# Antibody side chains at the surface of a hemin receptor

The target was a hemin receptor, possibly a single domain of it, and the binder was an antibody Fv. The site spanned several helices, short stretches of strand and neighboring loops. All structures and binding changes here were computed from predicted interfaces, not measured.

Target sequence: MNVQFGKLGPHEECELELLLSGEKPIALFYDLLPTEFLEHLEQGTLSMLSKDIETSLPLPFSIMLIYKDAPLANLNELVLCIEKSLKETQLEDRLELDRRIGQLLGYSTQDIEFYIQHVSNFYARSRT

Starting design: VH: QVQLVQSGAEVKKPGASVKVSCKASGYTFTKFPIEWVRQAPGQGLEWMGYINPDSGDASYHQNFKDRVTMTRDTSISTAYMELSRLRSDDTAVYYCARLSFTQQNVEDRSIWGQGTTVTVSS VL: DIVMSQSPSSLSASVGDRVTITCKSSQSLRLSYKDINFLAWYQQKPGKSPKLLIYWASRRESGVPDRFSGSGSGTDFTLTISSLQPEDFATYYCQQYLSMLTFGQGTKLEIK

In silico complex, binder last:
Amino acid sequence: MNVQFGKLGPHEECELELLLSGEKPIALFYDLLPTEFLEHLEQGTLSMLSKDIETSLPLPFSIMLIYKDAPLANLNELVLCIEKSLKETQLEDRLELDRRIGQLLGYSTQDIEFYIQHVSNFYARSRT
Amino acid sequence: QVQLVQSGAEVKKPGASVKVSCKASGYTFTKFPIEWVRQAPGQGLEWMGYINPDSGDASYHQNFKDRVTMTRDTSISTAYMELSRLRSDDTAVYYCARLSFTQQNVEDRSIWGQGTTVTVSS
Amino acid sequence: DIVMSQSPSSLSASVGDRVTITCKSSQSLRLSYKDINFLAWYQQKPGKSPKLLIYWASRRESGVPDRFSGSGSGTDFTLTISSLQPEDFATYYCQQYLSMLTFGQGTKLEIK
């Protein structure tokens, strides 16, 4: 088995390029978009789905999903996973939602498991 | 102007109840949760819970769950927090707040009432 | 509950000093895979309501001076005052808003 070291934020600063190339199916942002996306949305090269997350938290915020060709079913599943993860109190259930979120956002298995271990390590350490 | 105005100071005996009001103005009351936070003298901020004014649903911190009730009256844009079976260690300033940390253009992301001092003494 | 641990509990500093206040959460406050964190910083002066300084860990609220900055991600967060002013005498609180709301214990900043 190849041991790969994942990293946090592996798509930061390159999400537009990854979306346009088709290497990333969906990019997630909140409230406001980086300005480099605006031209592509106007041209129709990329599309956006915006969702207000008001009723699942005491403090509302908006999420925005940017995509080129992603199926509607994947967009809807991603919204549901995010909403559920923000309300989930059981660690293992939240981690499974986070795994699925990572898959839908197009992160590699190595980067997904690195993120999951990162969250798990903080939780275990804080309980001791 | 967006503001939250709270009812005046209260002096209570142990075992009584107190009901603090919080009147919202300058925005659509039902669009934002109202948070309740207290602060005992010389102590930090303690979150008590929130109410969704649209549905009337409330969620309480476990430390207050058995003694607190949060309600609202949408016709007068007012939220209420009632704490029962008061003890001397419930002496505090009680705040209501509207918090919304959107990046969108808003007037103020953090609106707090002026605070209501509740003193519980025998 | 997500526990927020603030340090130091109090500190004294001189006008012009760089001040650092830290906040540690019992769980990651990071939005899944993004560097976006459910963390706010408040300033509170005696007899006054709290005032928002920083939201989403690093974004400055309107009207807050440039000398205030927030940083950190996941479980470790920092409020920095780059050049302390006399009006910065106050108590500072971190607050998480991922699951319910919880505040740190506070840091009392005395200028001297």

Numbering is sequential along each chain. Antibody residues are marked VH or VL, and unmarked residues belong to the target. Each trial modified the best design so far, called the reference.

## 1. VH Q104K and VL S32L

VH Gln104 hydrogen-bonded to the backbone of Asp31, while VL Ser32 bonded to Asp98 and touched Ile101. Predicted binding by the variant surpassed that of the start, making it the reference.

VH Lys104 had no steady contact. VL Leu32 lay against Ile82 and Ile101, with a backbone hydrogen bond to Tyr115. Leucine plausibly suited these nonpolar neighbors, though neither swap was tested alone.

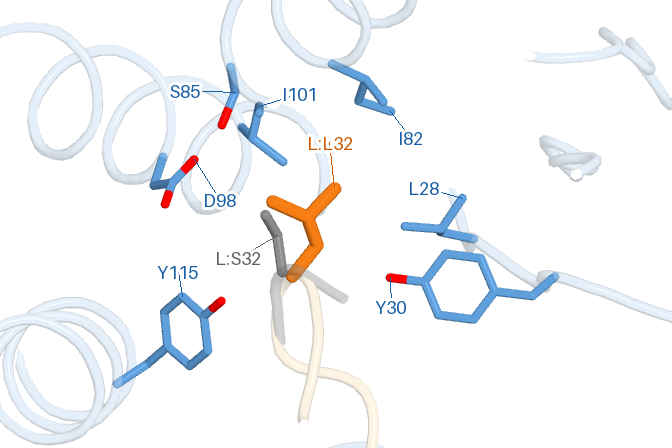
VL S32L is shown near Ile82, Asp98, Ile101 and Tyr115, with the old side chain gray, the new one orange and target residues blue. These views use one predicted model apiece and draw its polar contacts as dashes; the text follows the consensus of the predictions, so the two can differ.

## 2. VL Y33K and VL F38Y

VL Tyr33 sat among Asp98, Ile101, Gly102, Tyr107, Ile112 and Tyr115, hydrogen-bonding to the Asp98 backbone. VL Phe38 touched Phe61. Following these swaps, the target was expected to be bound far worse than by the reference.

The variant could not be placed reliably. Putting a charge into a largely nonpolar pocket was a likely cost.

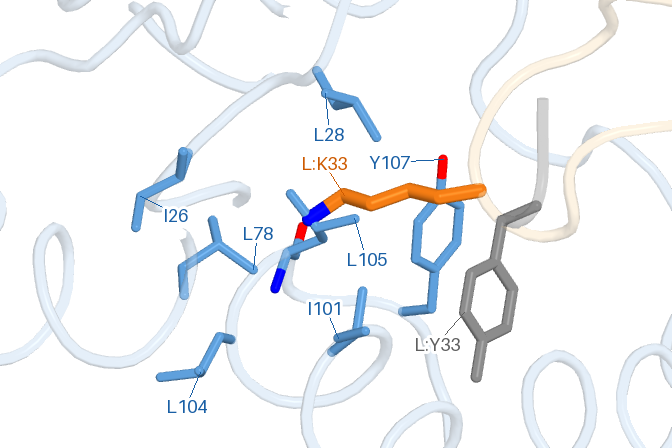
VL Y33K is overlaid on the earlier pose, near Leu28, Ile101, Leu105 and Tyr107.

## 3. VL L31I

VL Leu31 contacted Tyr30, Phe61 and Leu86, and its backbone bonded to Tyr30. The variant's modelled affinity was lower than the reference's.

VL Ile31 only grazed Phe61, Leu86 and Tyr115. Isoleucine matches leucine in size but branches nearer the backbone, so shape probably made the difference.

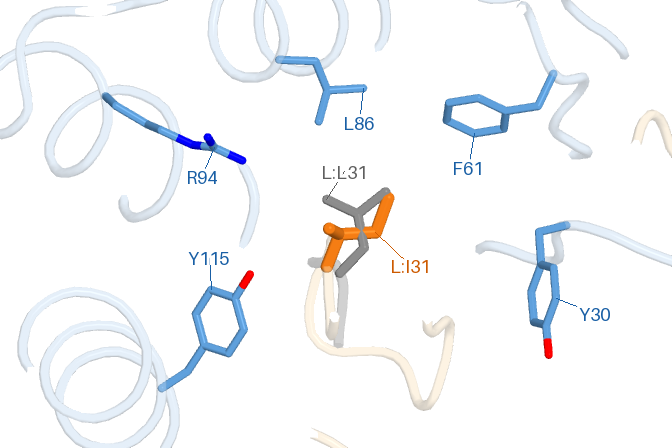
VL L31I is shown with Tyr30, Phe61, Leu86 and Tyr115.

## 4. VH Y50M and VL Y33Q

VH Tyr50 rested on Pro58, and VL Tyr33 filled the pocket around Ile101. Together, these swaps hurt computed binding severely.

No dependable pose emerged. Glutamine is uncharged, which suggested that losing the pocket's aromatic ring was itself costly, although the VH swap may have contributed.

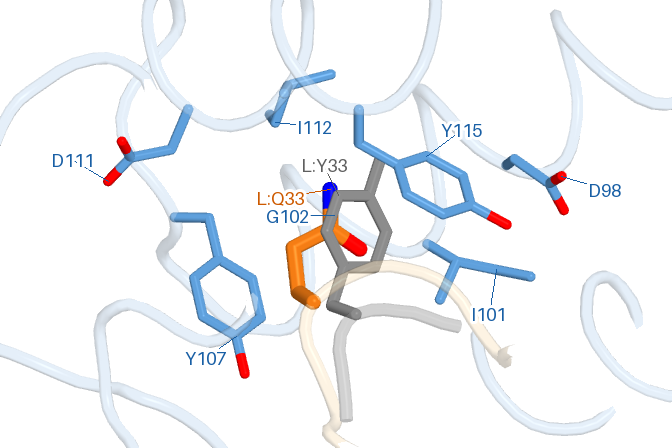
VL Y33Q is shown with Asp98, Ile101, Tyr107 and Tyr115.

## 5. VH Q103K, VL S28V and VL Y33Q

VH Gln103 contacted Asp31 and Leu32, VL Ser28 bonded to His118 and touched Phe122, and VL Tyr33 occupied its pocket. Predicted binding trailed far behind that of the reference.

VH Lys103 formed salt bridges with Asp52 and Glu54, while VL Val28 kept only Phe122. VL Gln33 touched Tyr107 and Tyr115 and bonded to the Asp111 backbone, but lost the rest of the pocket. The new polar contacts apparently could not offset the lost packing.

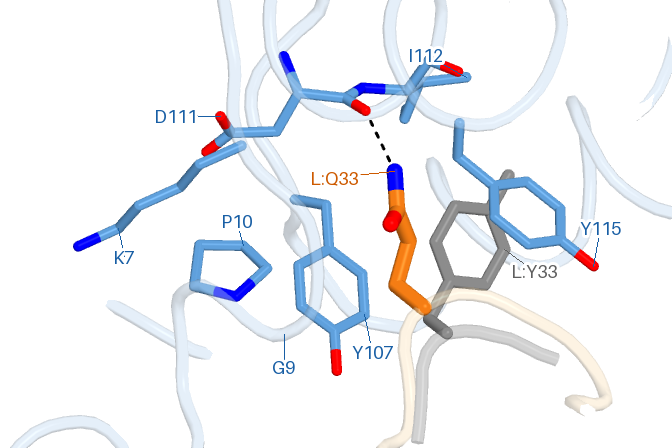
VL Y33Q is shown with Tyr107, Asp111, Ile112 and Tyr115.

## 6. VH T102S, VH Q103R and VL R30L

VH Thr102 brushed Asp31, VH Gln103 lay against Asp31 and Leu32, and VL Arg30 touched Leu8. After these swaps, the target was expected to be bound less well.

VH Ser102 still brushed Asp31. VH Arg103 kept a backbone bond to Asp31 but stopped packing against it, and VL Leu30 added Tyr115. Losses elsewhere, including hydrogen bonds to Asp31 and Ser126, may explain the decline.

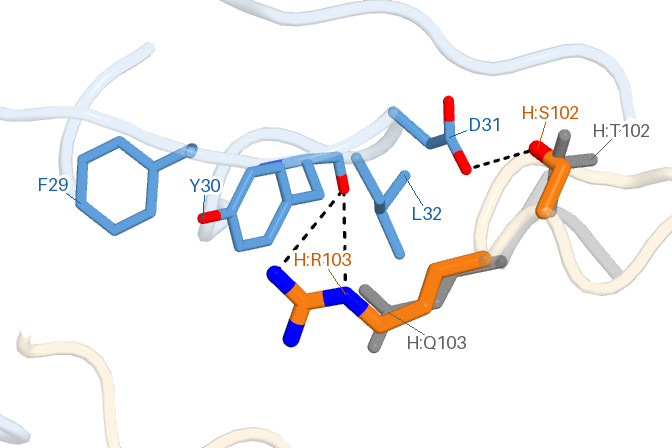
VH Q103R and VH T102S are shown with Tyr30, Asp31 and Leu32.

## 7. VH P33M, VH Y50K and VL K34G

VH Pro33 touched Pro58 and Pro60, and VH Tyr50 touched Pro58. VL Lys34 formed salt bridges with Glu12 and Glu15 and contacted Leu28 and Tyr30. Modelled affinity was similar to that of the reference, which was retained.

VH Met33 had no steady contact, and VL Gly34 lost the salt bridges. New hydrogen bonds, from VH Lys50 to the Pro58 backbone and from VH Thr102 to Asp31, may have compensated.

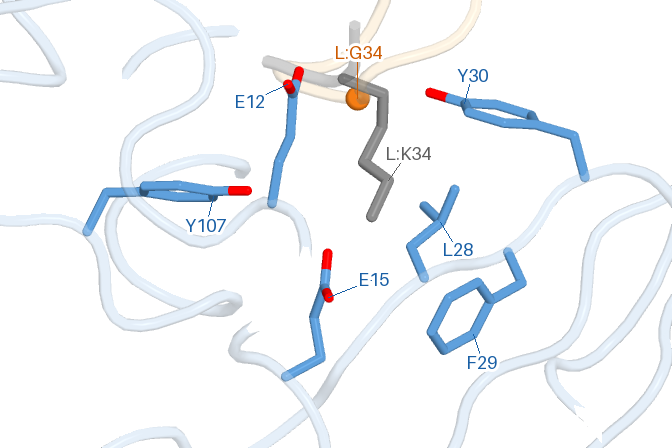
VL K34G is shown with Glu12, Glu15, Leu28 and Tyr30.

## 8. VH N52H and VL K34M

VH Asn52 had no lasting target contact, whereas VL Lys34 paired with Glu12 and Glu15. These swaps greatly hurt computed binding.

VH His52 found no partner, and VL Met34 touched only Leu28. The pose shifted, and VH contacts with Leu59 and Pro60 were lost. Since the glycine variant had tolerated losing the salt bridges, this wider rearrangement seemed the likelier cause.

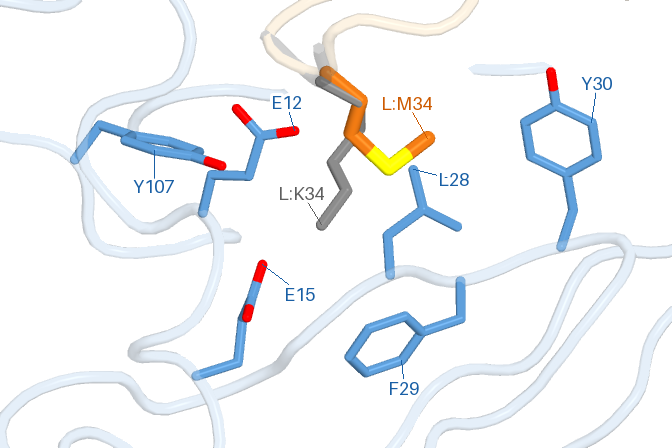
VL K34M is shown with Glu12, Glu15 and Leu28.

## 9. VH F32V and VL Y97L

VH Phe32 grazed Pro60, and VL Tyr97 rested on Leu59. Predicted binding resembled that of the reference, so neither swap was kept.

VH Val32 packed against Pro60, and VL Leu97 still met Leu59. Aliphatic side chains apparently served about as well as rings at these nonpolar contacts.

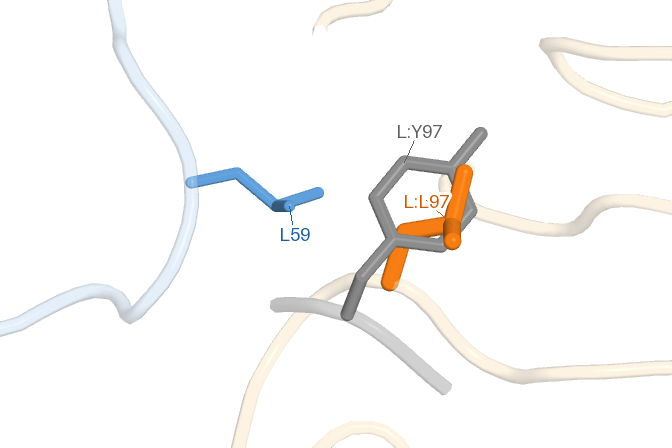
VL Y97L is shown with Leu59.

## 10. VL L39V

VL Leu39 made no consistent contact with the target. Following the swap, the target was expected to be bound better, and the variant became the reference.

VL Val39 made none either, so the contacts did not explain the gain. An indirect effect on the CDR-L1 loop was possible.

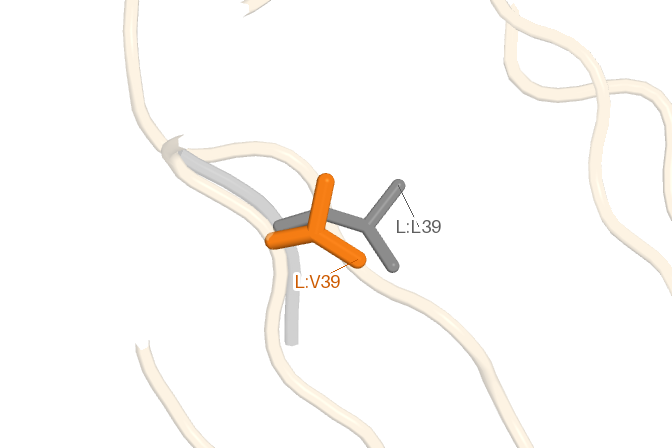
VL L39V is shown with no target residue close enough to draw.

## 11. VH E35H, VL Y33F and VL M100P

VH Glu35 lightly touched Pro58 and Leu59, VL Met100 brushed Pro58, and VL Tyr33 bonded to the Asp98 backbone within its pocket. Modelled affinity was higher, and all three swaps were carried forward.

VH His35 and VL Pro100 both packed against Pro58, the histidine also bonding to its backbone. VL Phe33 lost the hydrogen bond but kept the pocket contacts, suggesting that the ring mattered more than the hydroxyl. The gain may have arisen around Pro58.

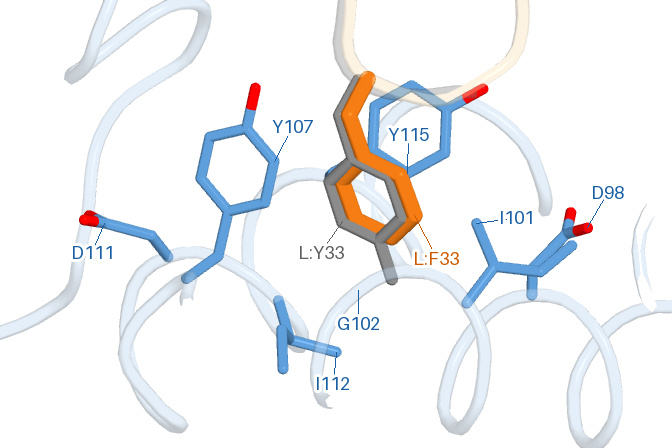
VL Y33F is shown with Asp98, Ile101, Tyr107, Ile112 and Tyr115.

## 12. VH K31Y and VL F33R

VH Lys31 grazed Pro60, and VL Phe33 filled the pocket. The pair of swaps hurt computed binding badly.

VH Tyr31 made no stable contact. VL Arg33, like glutamine earlier, reached Tyr107, Tyr115 and the Asp111 backbone but lost Ile101 and Ile112. Its charged tip was probably ill suited to burial.

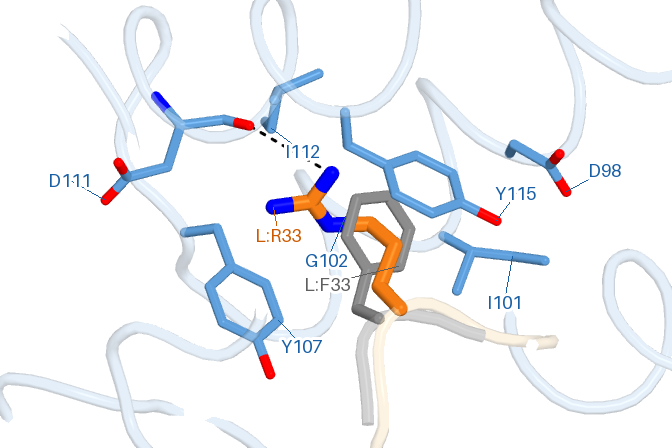
VL F33R is shown with Ile101, Tyr107, Asp111 and Tyr115.

## 13. VL F33M and VL I36M

VL Phe33 sat in the pocket, and VL Ile36 lay against Tyr30 and Asp31. Predicted binding fell far short of the reference's.

The pose shifted, with VL Met36 touching Tyr30 and Phe61. VL Met33 gained Pro10 and Asp111 but lost Asp98, Ile101 and Gly102. A flexible nonpolar chain seemed a poor substitute for a flat ring, though either swap could have contributed.

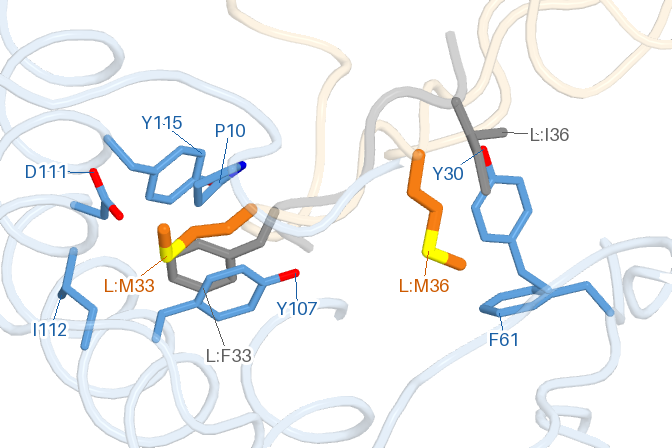
VL F33M and VL I36M are shown with Tyr30, Phe61, Tyr107 and Tyr115.

## 14. VH F101K and VL Y97F

VH Phe101 and VL Tyr97 both pressed against Leu59. With these swaps, the target was expected to be bound much less well.

VL Phe97 kept that contact, whereas VH Lys101 merely skimmed Pro60, and VH His35 lost its bond to Pro58. The lysine was the likelier cause, since it removed nonpolar cover from Leu59.

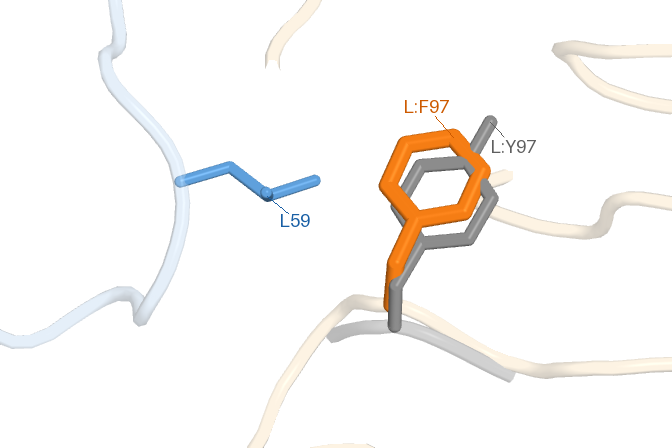
VL Y97F is shown with Leu59.

## 15. VL R30V and VL L32F

VL Arg30 made glancing contacts with Leu8, Gly9, Tyr115 and His118. VL Leu32 touched Leu28, Tyr30, Phe61 and Ile82. Modelled affinity was higher, and the variant became the reference.

VL Val30 settled against Leu8. VL Phe32 gave up Tyr30 but added Ser85, Leu86 and Ile101. The larger ring probably filled this mostly nonpolar hollow better, although its effect was not isolated.

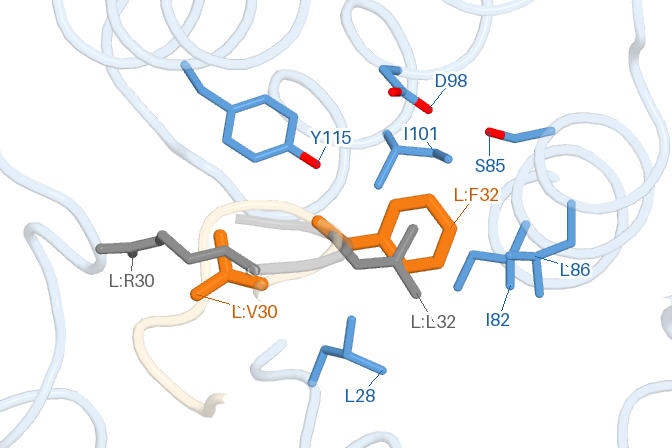
VL L32F and VL R30V are shown with Leu28, Ile82, Ser85, Leu86 and Ile101.

## 16. VL S28W and VL D35P

VL Ser28 bonded to His118 and touched Phe122. VL Asp35 contacted Leu8 and Glu12, its backbone bonding to the latter. These swaps hurt computed binding.

VL Trp28 touched Leu8 instead, and VL Pro35 met Glu12 without the hydrogen bond. Tryptophan may have been too bulky for serine's place, and proline has no backbone NH to donate.

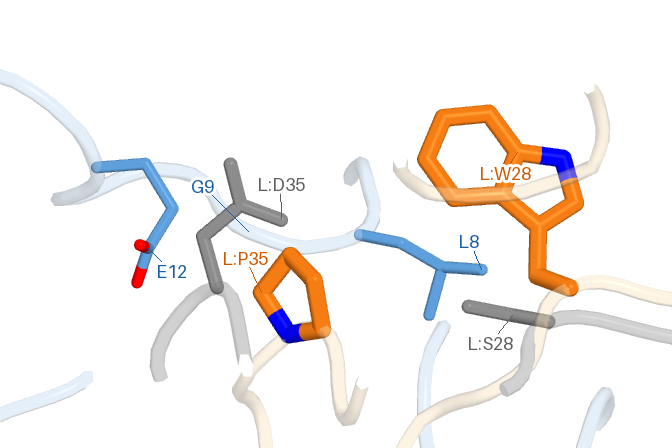
VL S28W and VL D35P are shown near Leu8, Gly9 and Glu12, with the old binder laid onto the new pose.

## 17. VH K104D and VL F33Y

In the reference, VH Lys104 touched Met64, while VL Phe33 filled the pocket and shared a backbone hydrogen bond with Gly9. Predicted binding surpassed that of the reference, and both swaps were kept.

VH Asp104 had no steady contact. VL Tyr33 preserved the packing and bonded to the Asp98 backbone, while the Gly9 bond disappeared. VH His35 also regained its bond to Pro58. The restored hydroxyl plausibly helped, but so might the changed VH charge.

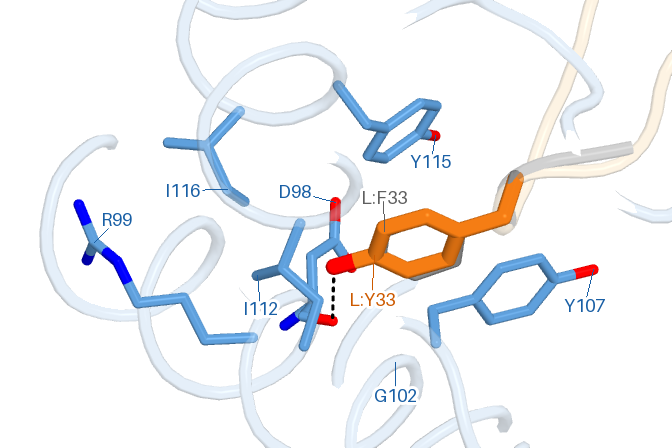
VL F33Y is shown with Asp98, Gly102, Tyr107, Ile112 and Tyr115.

## What this target wants from a binder

Trial 17 gave the best design overall, with a confidently modelled interface and far better predicted binding than the start. Its net swaps were VH E35H and Q104D, and VL R30V, S32F, L39V and M100P.

Final design: VH: QVQLVQSGAEVKKPGASVKVSCKASGYTFTKFPIHWVRQAPGQGLEWMGYINPDSGDASYHQNFKDRVTMTRDTSISTAYMELSRLRSDDTAVYYCARLSFTQDNVEDRSIWGQGTTVTVSS VL: DIVMSQSPSSLSASVGDRVTITCKSSQSLVLFYKDINFVAWYQQKPGKSPKLLIYWASRRESGVPDRFSGSGSGTDFTLTISSLQPEDFATYYCQQYLSPLTFGQGTKLEIK

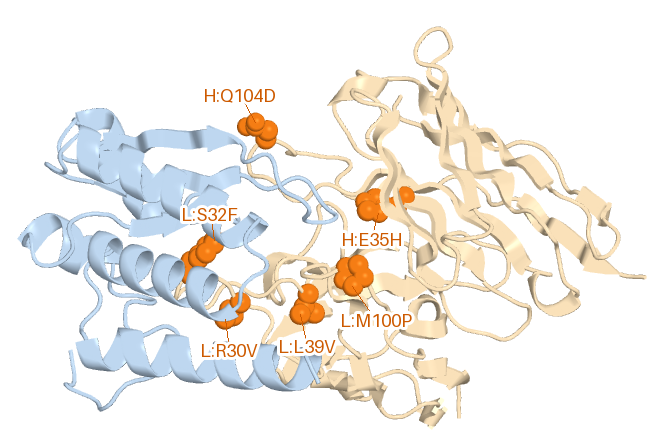
The final complex is shown with the target pale blue, the binder pale orange and side chains that differ from the start as orange spheres.

The predictions favored an interface carried largely by CDR-L1. They preferred leucine at VL 31 against Tyr30 and Phe61, a large nonpolar residue such as phenylalanine at VL 32, and tyrosine or phenylalanine at VL 33. Around this core, the favored designs kept a small hydrogen-bonding serine at VL 28, the backbone bond from VL Asp35, and VL Lys34 near Glu12 and Glu15, though one variant did without that lysine.

At the second patch, Pro58 to Pro60, the predictions favored nonpolar cover from VH Phe101 and VL position 97, with histidine at VH 35. Away from direct contact, they preferred valine to leucine at VL 39.

They disfavored isoleucine at VL 31 and every variant lacking an aromatic ring at VL 33. Lysine at VH 101, positive charge at VH 103, methionine at VL 34, larger residues at VL 28 and proline at VL 35 also appeared only in designs predicted to bind worse, but always alongside other swaps, so those cautions are less certain.